Biochemist: The target is the DsbE family thiol:disulfide interchange protein from Rhodospirillaceae, possibly one domain of it.

Target sequence: MPSTLIDQPVPPTDLPGLRAGEAPLTDGEIKALAAKAPLLVNVFGSWCVPCRAEHPFLMELQKQGVTIIGLNQRDKPENAKAFLAALGDPFARIGIDAKGTASLEWGVYGVPETFVIDRAGTIRYRHVGAIDAEVLEEKLRPLLKSLAQ

Starting binder, a 64-residue minibinder: MSARQRAYLRIFVRYLKKNGLFDDITDEEFEELKKRAKEVITLKSDEEVKKYAKKVFEEFKKRR

Here is the predicted structure of the unmutated complex.
Amino acid sequence: MPSTLIDQPVPPTDLPGLRAGEAPLTDGEIKALAAKAPLLVNVFGSWCVPCRAEHPFLMELQKQGVTIIGLNQRDKPENAKAFLAALGDPFARIGIDAKGTASLEWGVYGVPETFVIDRAGTIRYRHVGAIDAEVLEEKLRPLLKSLAQ
Amino acid sequence: MSARQRAYLRIFVRYLKKNGLFDDITDEEFEELKKRAKEVITLKSDEEVKKYAKKVFEEFKKRR
């Protein structure tokens, strides 16, 4: 594939884990997980209405074996946990971005956003806004399949 | 996003973090910062980013 665009590694990331006993989420851990298979990083919050709309698609991907990492933006941990308890938890790892600094360094300007990370730990695609059926089937699935080769 | 654009975001965020902006940032201020981050990636140099970060910090400080 020609390299006409500049693709960048995941930015430095060091966030407390959300769930009980969950280790901090670092860019090293993201890269380690990505090396096993291309993965998604999803920025979400319990306060985010469109996040609820996309959640079934995230659950679908997780059930099909896609690793999804959550960045929980400016949320209260109890609210984030309640959100996941109500809708299901598709995340392999969740980092708490309580102040929003990681989101800003990731270049996030809306919630939700979803990044596709290849096996080298490089960001290959960014979806702004909620995932819908078209984005899932026409962009995310083909790209994840292509990057897994 | 280009390597240059990522470096600009890092300079911007680190300046604001170093100066304590995030210690008590409100949701309204954070939404504003997300919009300012879109402007940061259009700038032309590290020096422009540092100047802009200082401007943003001073604007937020005055509002508080």

Structural biologist: Every structure and every verdict on binding here comes from computation; none of it has been measured at the bench.

Biochemist: Take the binder's Phe22, in the loop after its first helix. Would ordering valine in place of Phe22 give me a better binder than I have now?

Structural biologist: No, the prediction is a worse binder, so the starting design stays the reference. Phe22 packs on the target's Lys99, Thr101 and Leu104; Val22 keeps only Thr101. Nearby, the binder's Asp23 loses its backbone hydrogen bond to Lys99. Two contacts appear: the binder's Lys17 packs on Thr101, and its Thr26 makes a backbone hydrogen bond to Arg74. They don't make up the difference in the prediction. The likely reason is size: valine is too small to cover what the phenylalanine ring covers.

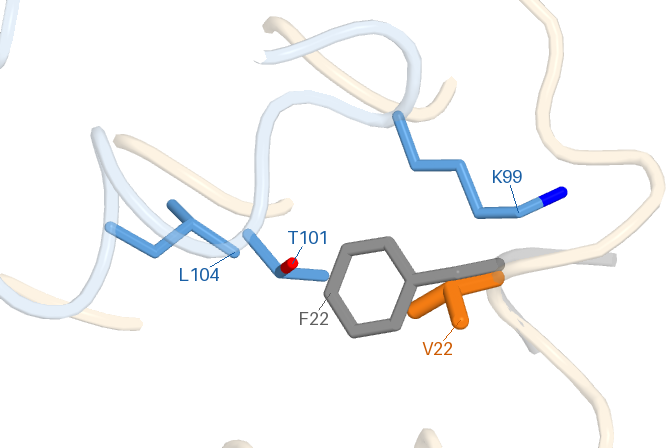
Valine in place of Phe22, with the old side chain in gray, the new one in orange and the target's Lys99, Thr101 and Leu104 in blue. Only one of the repeated predictions is pictured each time, with dashes for its possible hydrogen bonds; the description keeps to bonds found in a majority of the models.

Biochemist: Next, Lys38 in the binder's second helix. Does valine in place of Lys38 improve complementarity at the interface with the target?

Structural biologist: No, predicted binding worsens, and by a large margin. The reference is unchanged. In it, Lys38 lays its side chain against the target's Tyr109. For the valine variant, the model doesn't settle on a placement that can be trusted, so there are no new contacts to compare. A plausible reading is that the long lysine chain reaches Tyr109 in a way that short valine can't.

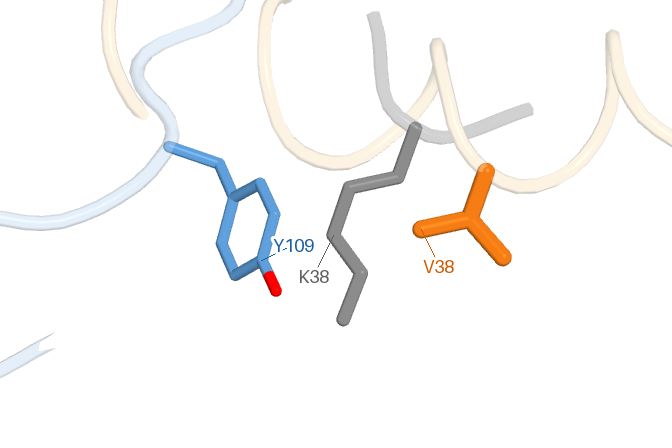
Valine in place of Lys38, laid onto the earlier design's pose, with the target's Tyr109.

Biochemist: Val13 is in the middle of the first helix. Is the variant with alanine in place of Val13 expected to bind the target less well than the reference?

Structural biologist: Yes, the prediction is weaker binding, and Val13 stays. Valine packs on the target's Thr101, Leu104 and Glu105; alanine still meets Leu104 and Glu105 but no longer Thr101. The model adds contacts elsewhere: the binder's Ala3 on Gln8, its Leu9 on Gly107, and a backbone hydrogen bond from its Thr26 to Arg74. The variant is still predicted to be worse, perhaps because alanine offers less nonpolar surface at the centre of this patch.

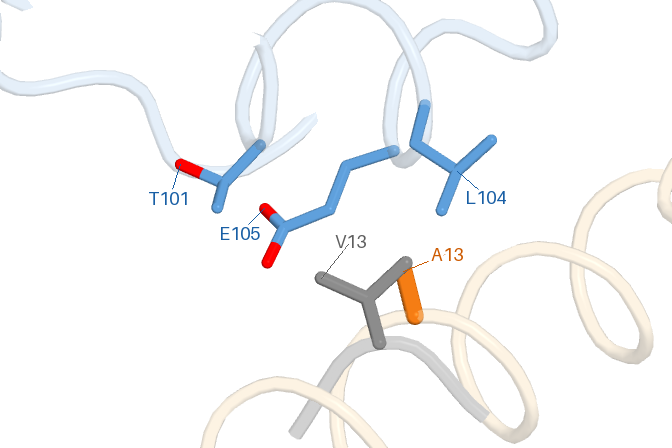
Alanine in place of Val13, with the target's Thr101, Leu104 and Glu105.

Biochemist: Ala3 is near the start of that same helix. Would ordering arginine in place of Ala3 give me a better binder?

Structural biologist: No, the prediction is an equivalent binder, so the reference carries on as it was. Ala3 only grazes the target's Gln8, and Arg3, though much longer and charged, finds no lasting partner on the target. Little is lost and little is gained, which fits a position at the margin of the interface.

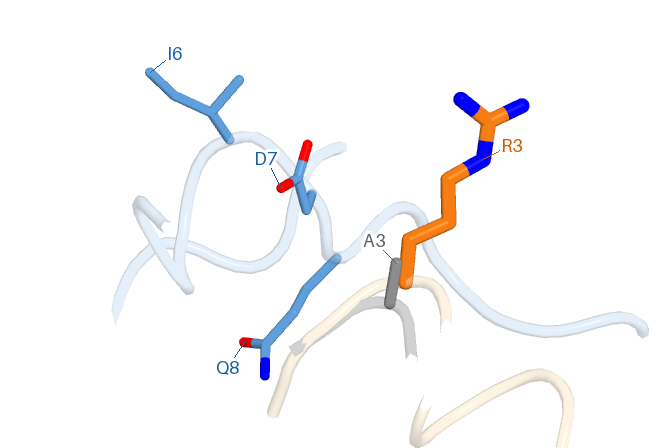
Arginine in place of Ala3, with the target's Ile6, Asp7 and Gln8 nearby.

Biochemist: Asp27 opens the second helix. Does isoleucine in place of Asp27 improve complementarity with the target?

Structural biologist: No, predicted binding worsens greatly, and Asp27 is kept. In the reference, its negative charge forms a salt bridge with the target's Arg74. Isoleucine has no charge to offer, so that pairing can't form. The variant's predicted pose is too uncertain to read contacts from, but losing the partner for Arg74 is a reasonable explanation.

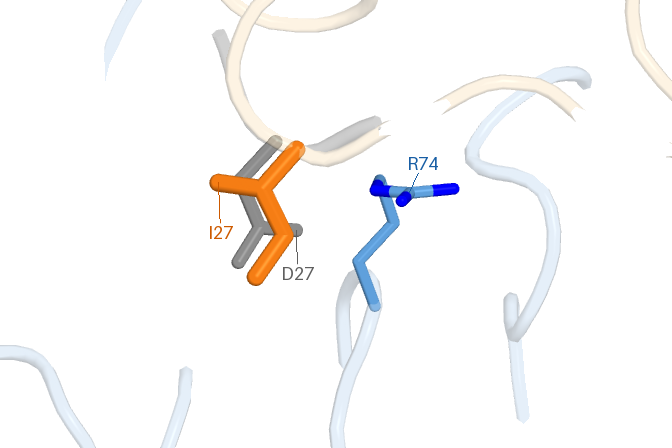
Isoleucine in place of Asp27, with the target's Arg74.

Biochemist: Ala37 is further along the second helix. Is the variant with tryptophan in place of Ala37 expected to bind the target less well than the reference?

Structural biologist: Yes, the prediction is weaker binding, and the reference stands. This happens despite added contact: Ala37 merely brushes the target's Leu104, whereas Trp37 packs on Thr4 and Tyr109. The binder's Arg6 also gains packing on Leu5, and its Asp23 exchanges a backbone hydrogen bond to Lys99 for a salt bridge with the same residue. The contacts don't explain the verdict; they show only that more touching isn't automatically better.

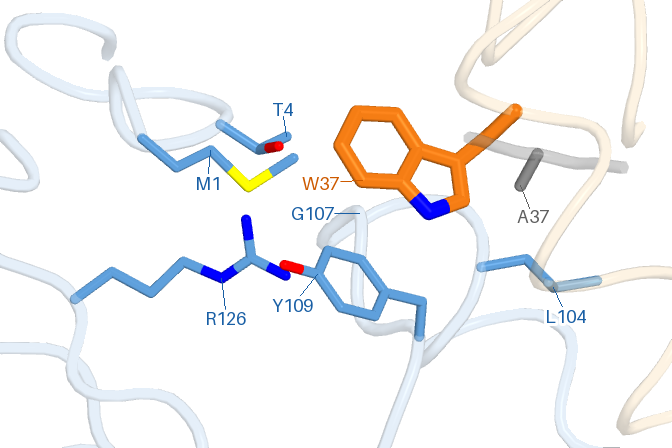
Tryptophan in place of Ala37, with surrounding target residues including Thr4, Leu104 and Tyr109.

Biochemist: What about a smaller side chain at the same place? Would ordering valine in place of Ala37 give me a better binder?

Structural biologist: No, the prediction is a much worse binder, and alanine remains. The light touch on Leu104 is all that Ala37 contributes directly, and the valine variant has no pose reliable enough to show what replaces it. Bulk alone can't be the whole story, since valine is much smaller than tryptophan yet fares worse. The cause stays open.

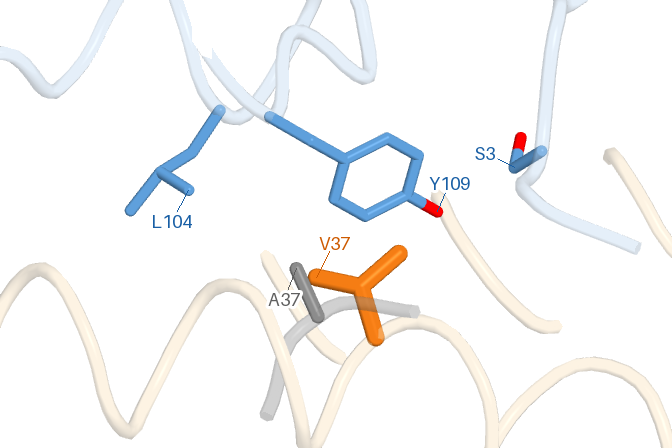
Valine in place of Ala37, with the target's Ser3, Leu104 and Tyr109.

Biochemist: Back to the first helix, at Leu9. Does phenylalanine in place of Leu9 improve complementarity at the interface?

Structural biologist: No, predicted binding worsens by a large margin, so Leu9 stays. Leucine makes light contact with the target's Leu104, Glu105 and Gly107; the phenylalanine keeps only a light contact with Leu104. Asp23 of the binder again trades its backbone hydrogen bond to Lys99 for a salt bridge. One possible reason is that the bulkier ring fits poorly where leucine sits, though such faint contacts can't account for so large a drop by themselves.

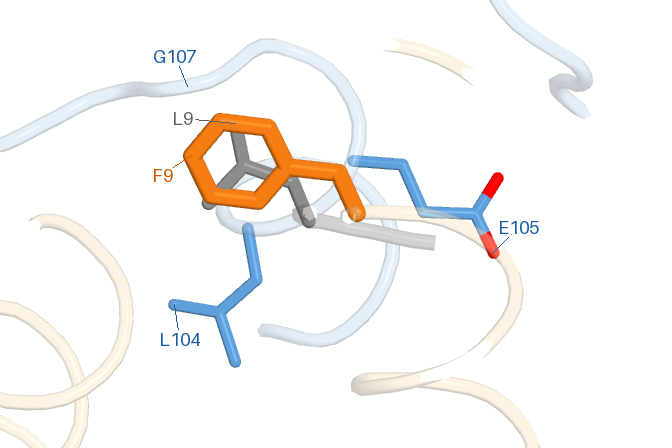
Phenylalanine in place of Leu9, with the target's Leu104, Glu105 and Gly107.

Biochemist: Phe30 is in the second helix. Is the variant with tyrosine in place of Phe30 expected to bind the target less well than the reference?

Structural biologist: No, the prediction is better binding, and this variant becomes the new reference. Phe30 packs on the target's Gln73, Arg74, Gly100 and Leu104. Tyr30 keeps all four contacts and adds a side-chain hydrogen bond to the backbone of Gly100. The two residues share an aromatic ring, so the gain probably comes from the added hydroxyl, which gives a polar partner to the target's backbone without giving up the packing.

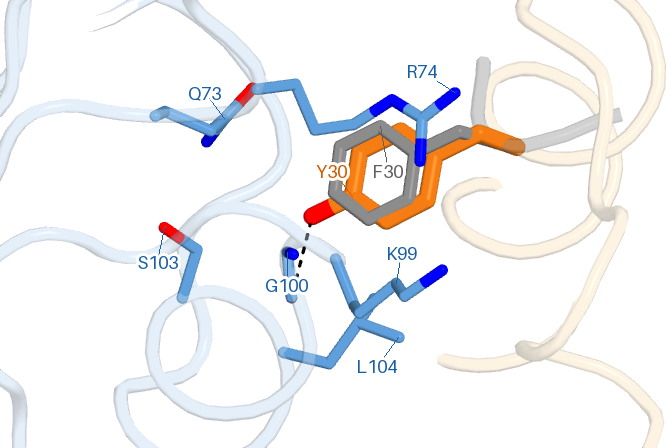
Tyrosine in place of Phe30, with target residues including Gln73, Arg74, Gly100 and Leu104.

Biochemist: With Tyr30 in place, consider Arg6 in the first helix. Would ordering glutamine in place of Arg6 give me a better binder?

Structural biologist: Yes, a better binder is predicted, and glutamine joins tyrosine in the reference. Arg6 packs on the target's Gln8. Gln6 does the same and also hydrogen-bonds through its side chain to the backbone of Pro9. That extra bond is the likely source of the gain: a shorter, uncharged polar side chain seems to suit this stretch of target loop.

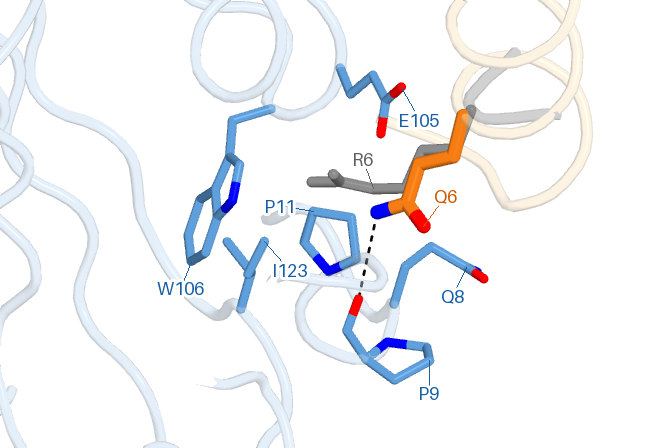
Glutamine in place of Arg6, with target residues including Gln8, Pro9 and Pro11.

Biochemist: Tyr52 is in the third helix. Does leucine in place of Tyr52 improve complementarity with the target?

Structural biologist: No, predicted binding worsens greatly, and Tyr52 is retained. Yet Tyr52 has no steady contact with the target, so no lost interaction explains the result. The variant's placement is also too doubtful to interpret. Tyrosine might matter to the binder's own packing, but the contacts can't confirm that.

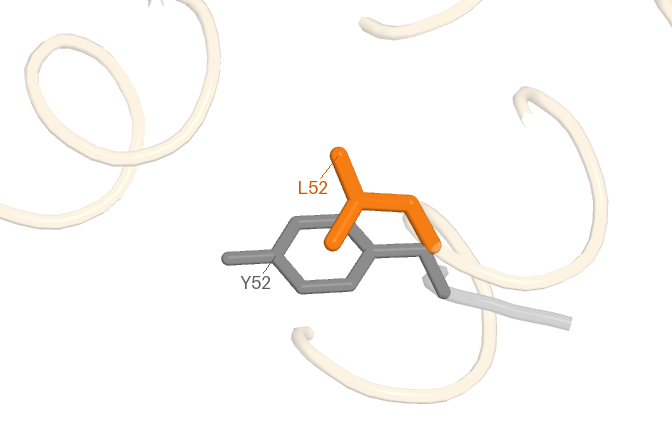
Leucine in place of Tyr52, laid onto the earlier design's pose, with no target residue close enough to draw.

Biochemist: Return to Val13, this time with a charge. Is the variant with glutamate in place of Val13 expected to bind the target less well than the reference?

Structural biologist: Yes, the prediction is much weaker binding, and valine stays. Val13 still packs on the target's Thr101, Leu104 and Glu105. The glutamate variant yields no dependable pose, but a negative charge placed beside Glu105, and in a spot that holds a nonpolar side chain, is a likely problem. Alanine, which is small but uncharged, was predicted to cost less here.

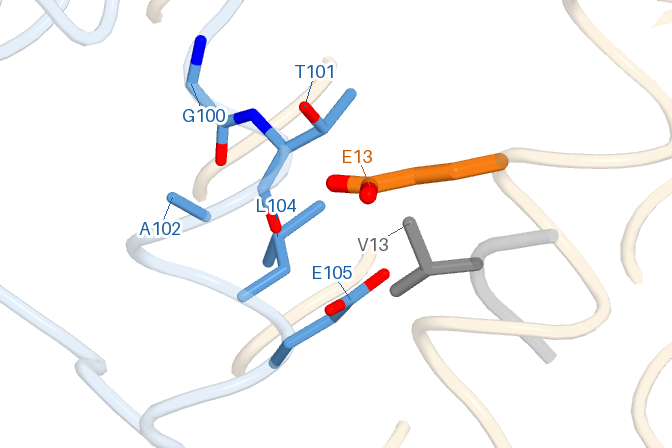
Glutamate in place of Val13, laid onto the earlier design's pose, with target residues including Thr101, Leu104 and Glu105.

Biochemist: Lys17 is near the end of the first helix. Would ordering aspartate in place of Lys17 give me a better binder?

Structural biologist: Yes, a better binder is predicted, and Asp17 enters the reference beside Gln6 and Tyr30. Lys17 has only a passing contact with the target's Thr101. Asp17 packs on Thr101 and forms a salt bridge with Lys99. The binder's Asp23 also shifts from a backbone hydrogen bond to a salt bridge with Lys99. The likely reason is charge: a positive side chain near Lys99 gives way to a negative one that can pair with it.

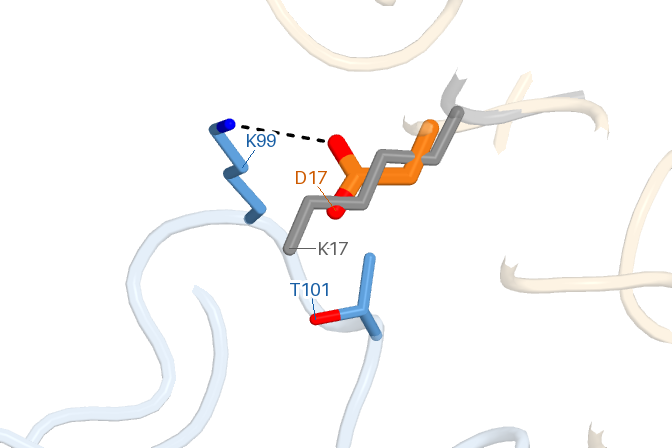
Aspartate in place of Lys17, with the target's Lys99 and Thr101.

Biochemist: Arg10 lies between positions 6 and 13 on the first helix. Does glutamate in place of Arg10 improve complementarity?

Structural biologist: No, predicted binding worsens, and Arg10 stays. Both arginine and glutamate pack on the target's Pro12, so the direct contact looks preserved. The change shows up next door: Gln6 of the binder loses its hydrogen bond to the backbone of Pro9 and packs on Pro11 instead. Losing that bond may explain part of the drop.

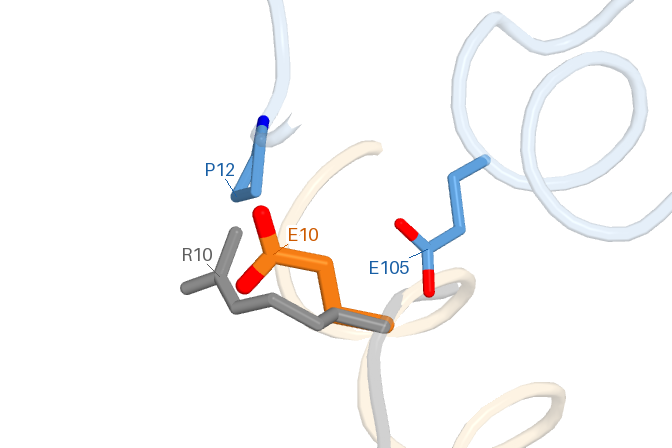
Glutamate in place of Arg10, with the target's Pro12 and Glu105.

Biochemist: Ser2 sits in the loop before the first helix. Is the variant with alanine in place of Ser2 expected to bind the target less well than the reference?

Structural biologist: No, the prediction is comparable binding, so serine is kept. Ser2 lightly touches the target's Gln8; Ala2 packs on it more firmly, and the binder's Gln5 gains packing on Thr4. These small additions don't shift the prediction, which would fit a position that carries little of the interface.

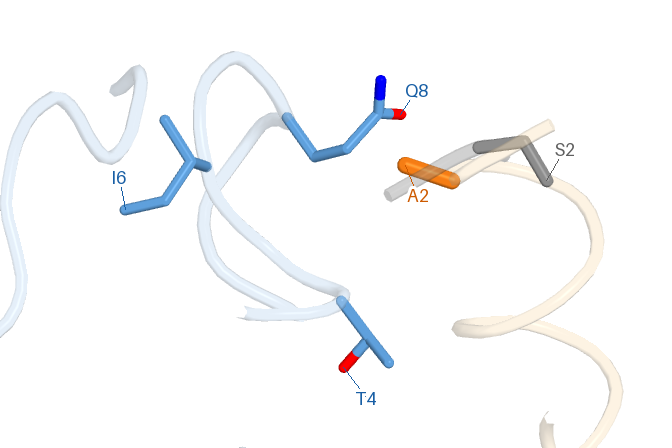
Alanine in place of Ser2, with the target's Thr4, Ile6 and Gln8.

Biochemist: And a larger nonpolar side chain there? Would ordering valine in place of Ser2 give me a better binder?

Structural biologist: No, an equivalent binder is predicted, and the reference doesn't change. Val2 packs on the target's Thr4 and Gln8, and Gln5 again packs on Thr4. Against that, the binder's Lys34 loses its side-chain hydrogen bond to the backbone of Tyr109. The gains and the loss may simply offset each other.

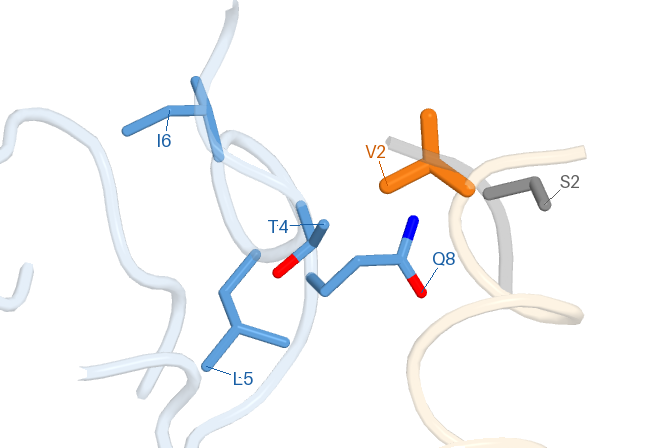
Valine in place of Ser2, with the target's Thr4, Leu5, Ile6 and Gln8.

Biochemist: Which design is the best overall, then?

Structural biologist: The one carrying glutamine at 6, aspartate at 17 and tyrosine at 30. It is predicted to bind far better than the starting design, with a confident modelled interface.

Final binder sequence: MSARQQAYLRIFVRYLDKNGLFDDITDEEYEELKKRAKEVITLKSDEEVKKYAKKVFEEFKKRR

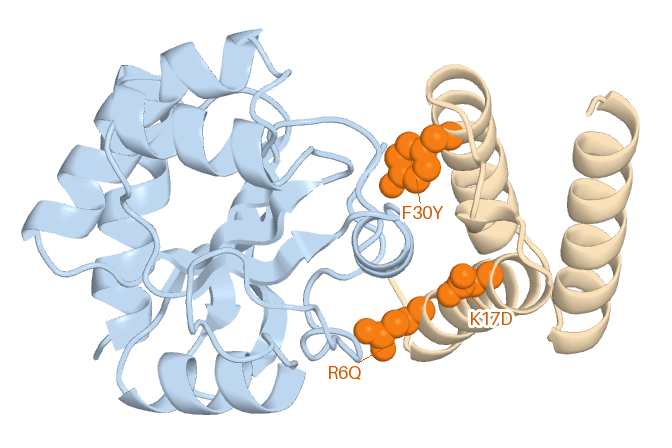
The whole final complex, with the target in pale blue, the binder in pale orange and the side chains that differ from the start as orange spheres.

Biochemist: What does this target want from a binder?

Structural biologist: The predictions favor a nonpolar centre framed by well-matched polar and charged contacts. At the centre, keep Val13 and Phe22 against the target's Thr101 and Leu104; trimming either one is predicted to hurt, and a negative charge at 13 is predicted to hurt more. Position 30 wants an aromatic ring, preferably tyrosine, which also bonds to the backbone of Gly100.

Around that centre, match charges. Asp27 suits Arg74, and Asp17 suits Lys99. Keep Lys38 against Tyr109. At position 6, glutamine is favored for its bond to the backbone of Pro9, and Arg10 is best left alone, since that bond is missing from the model with glutamate there.

Keep Leu9, Ala37 and Tyr52 as well, although their few or absent contacts don't fully explain why their replacements fare badly. Positions 2 and 3 tolerate the replacements tried, with no predicted benefit. Above all, avoid judging a replacement by added contact alone: tryptophan at 37 touches more of the target, yet its predicted binding is weaker.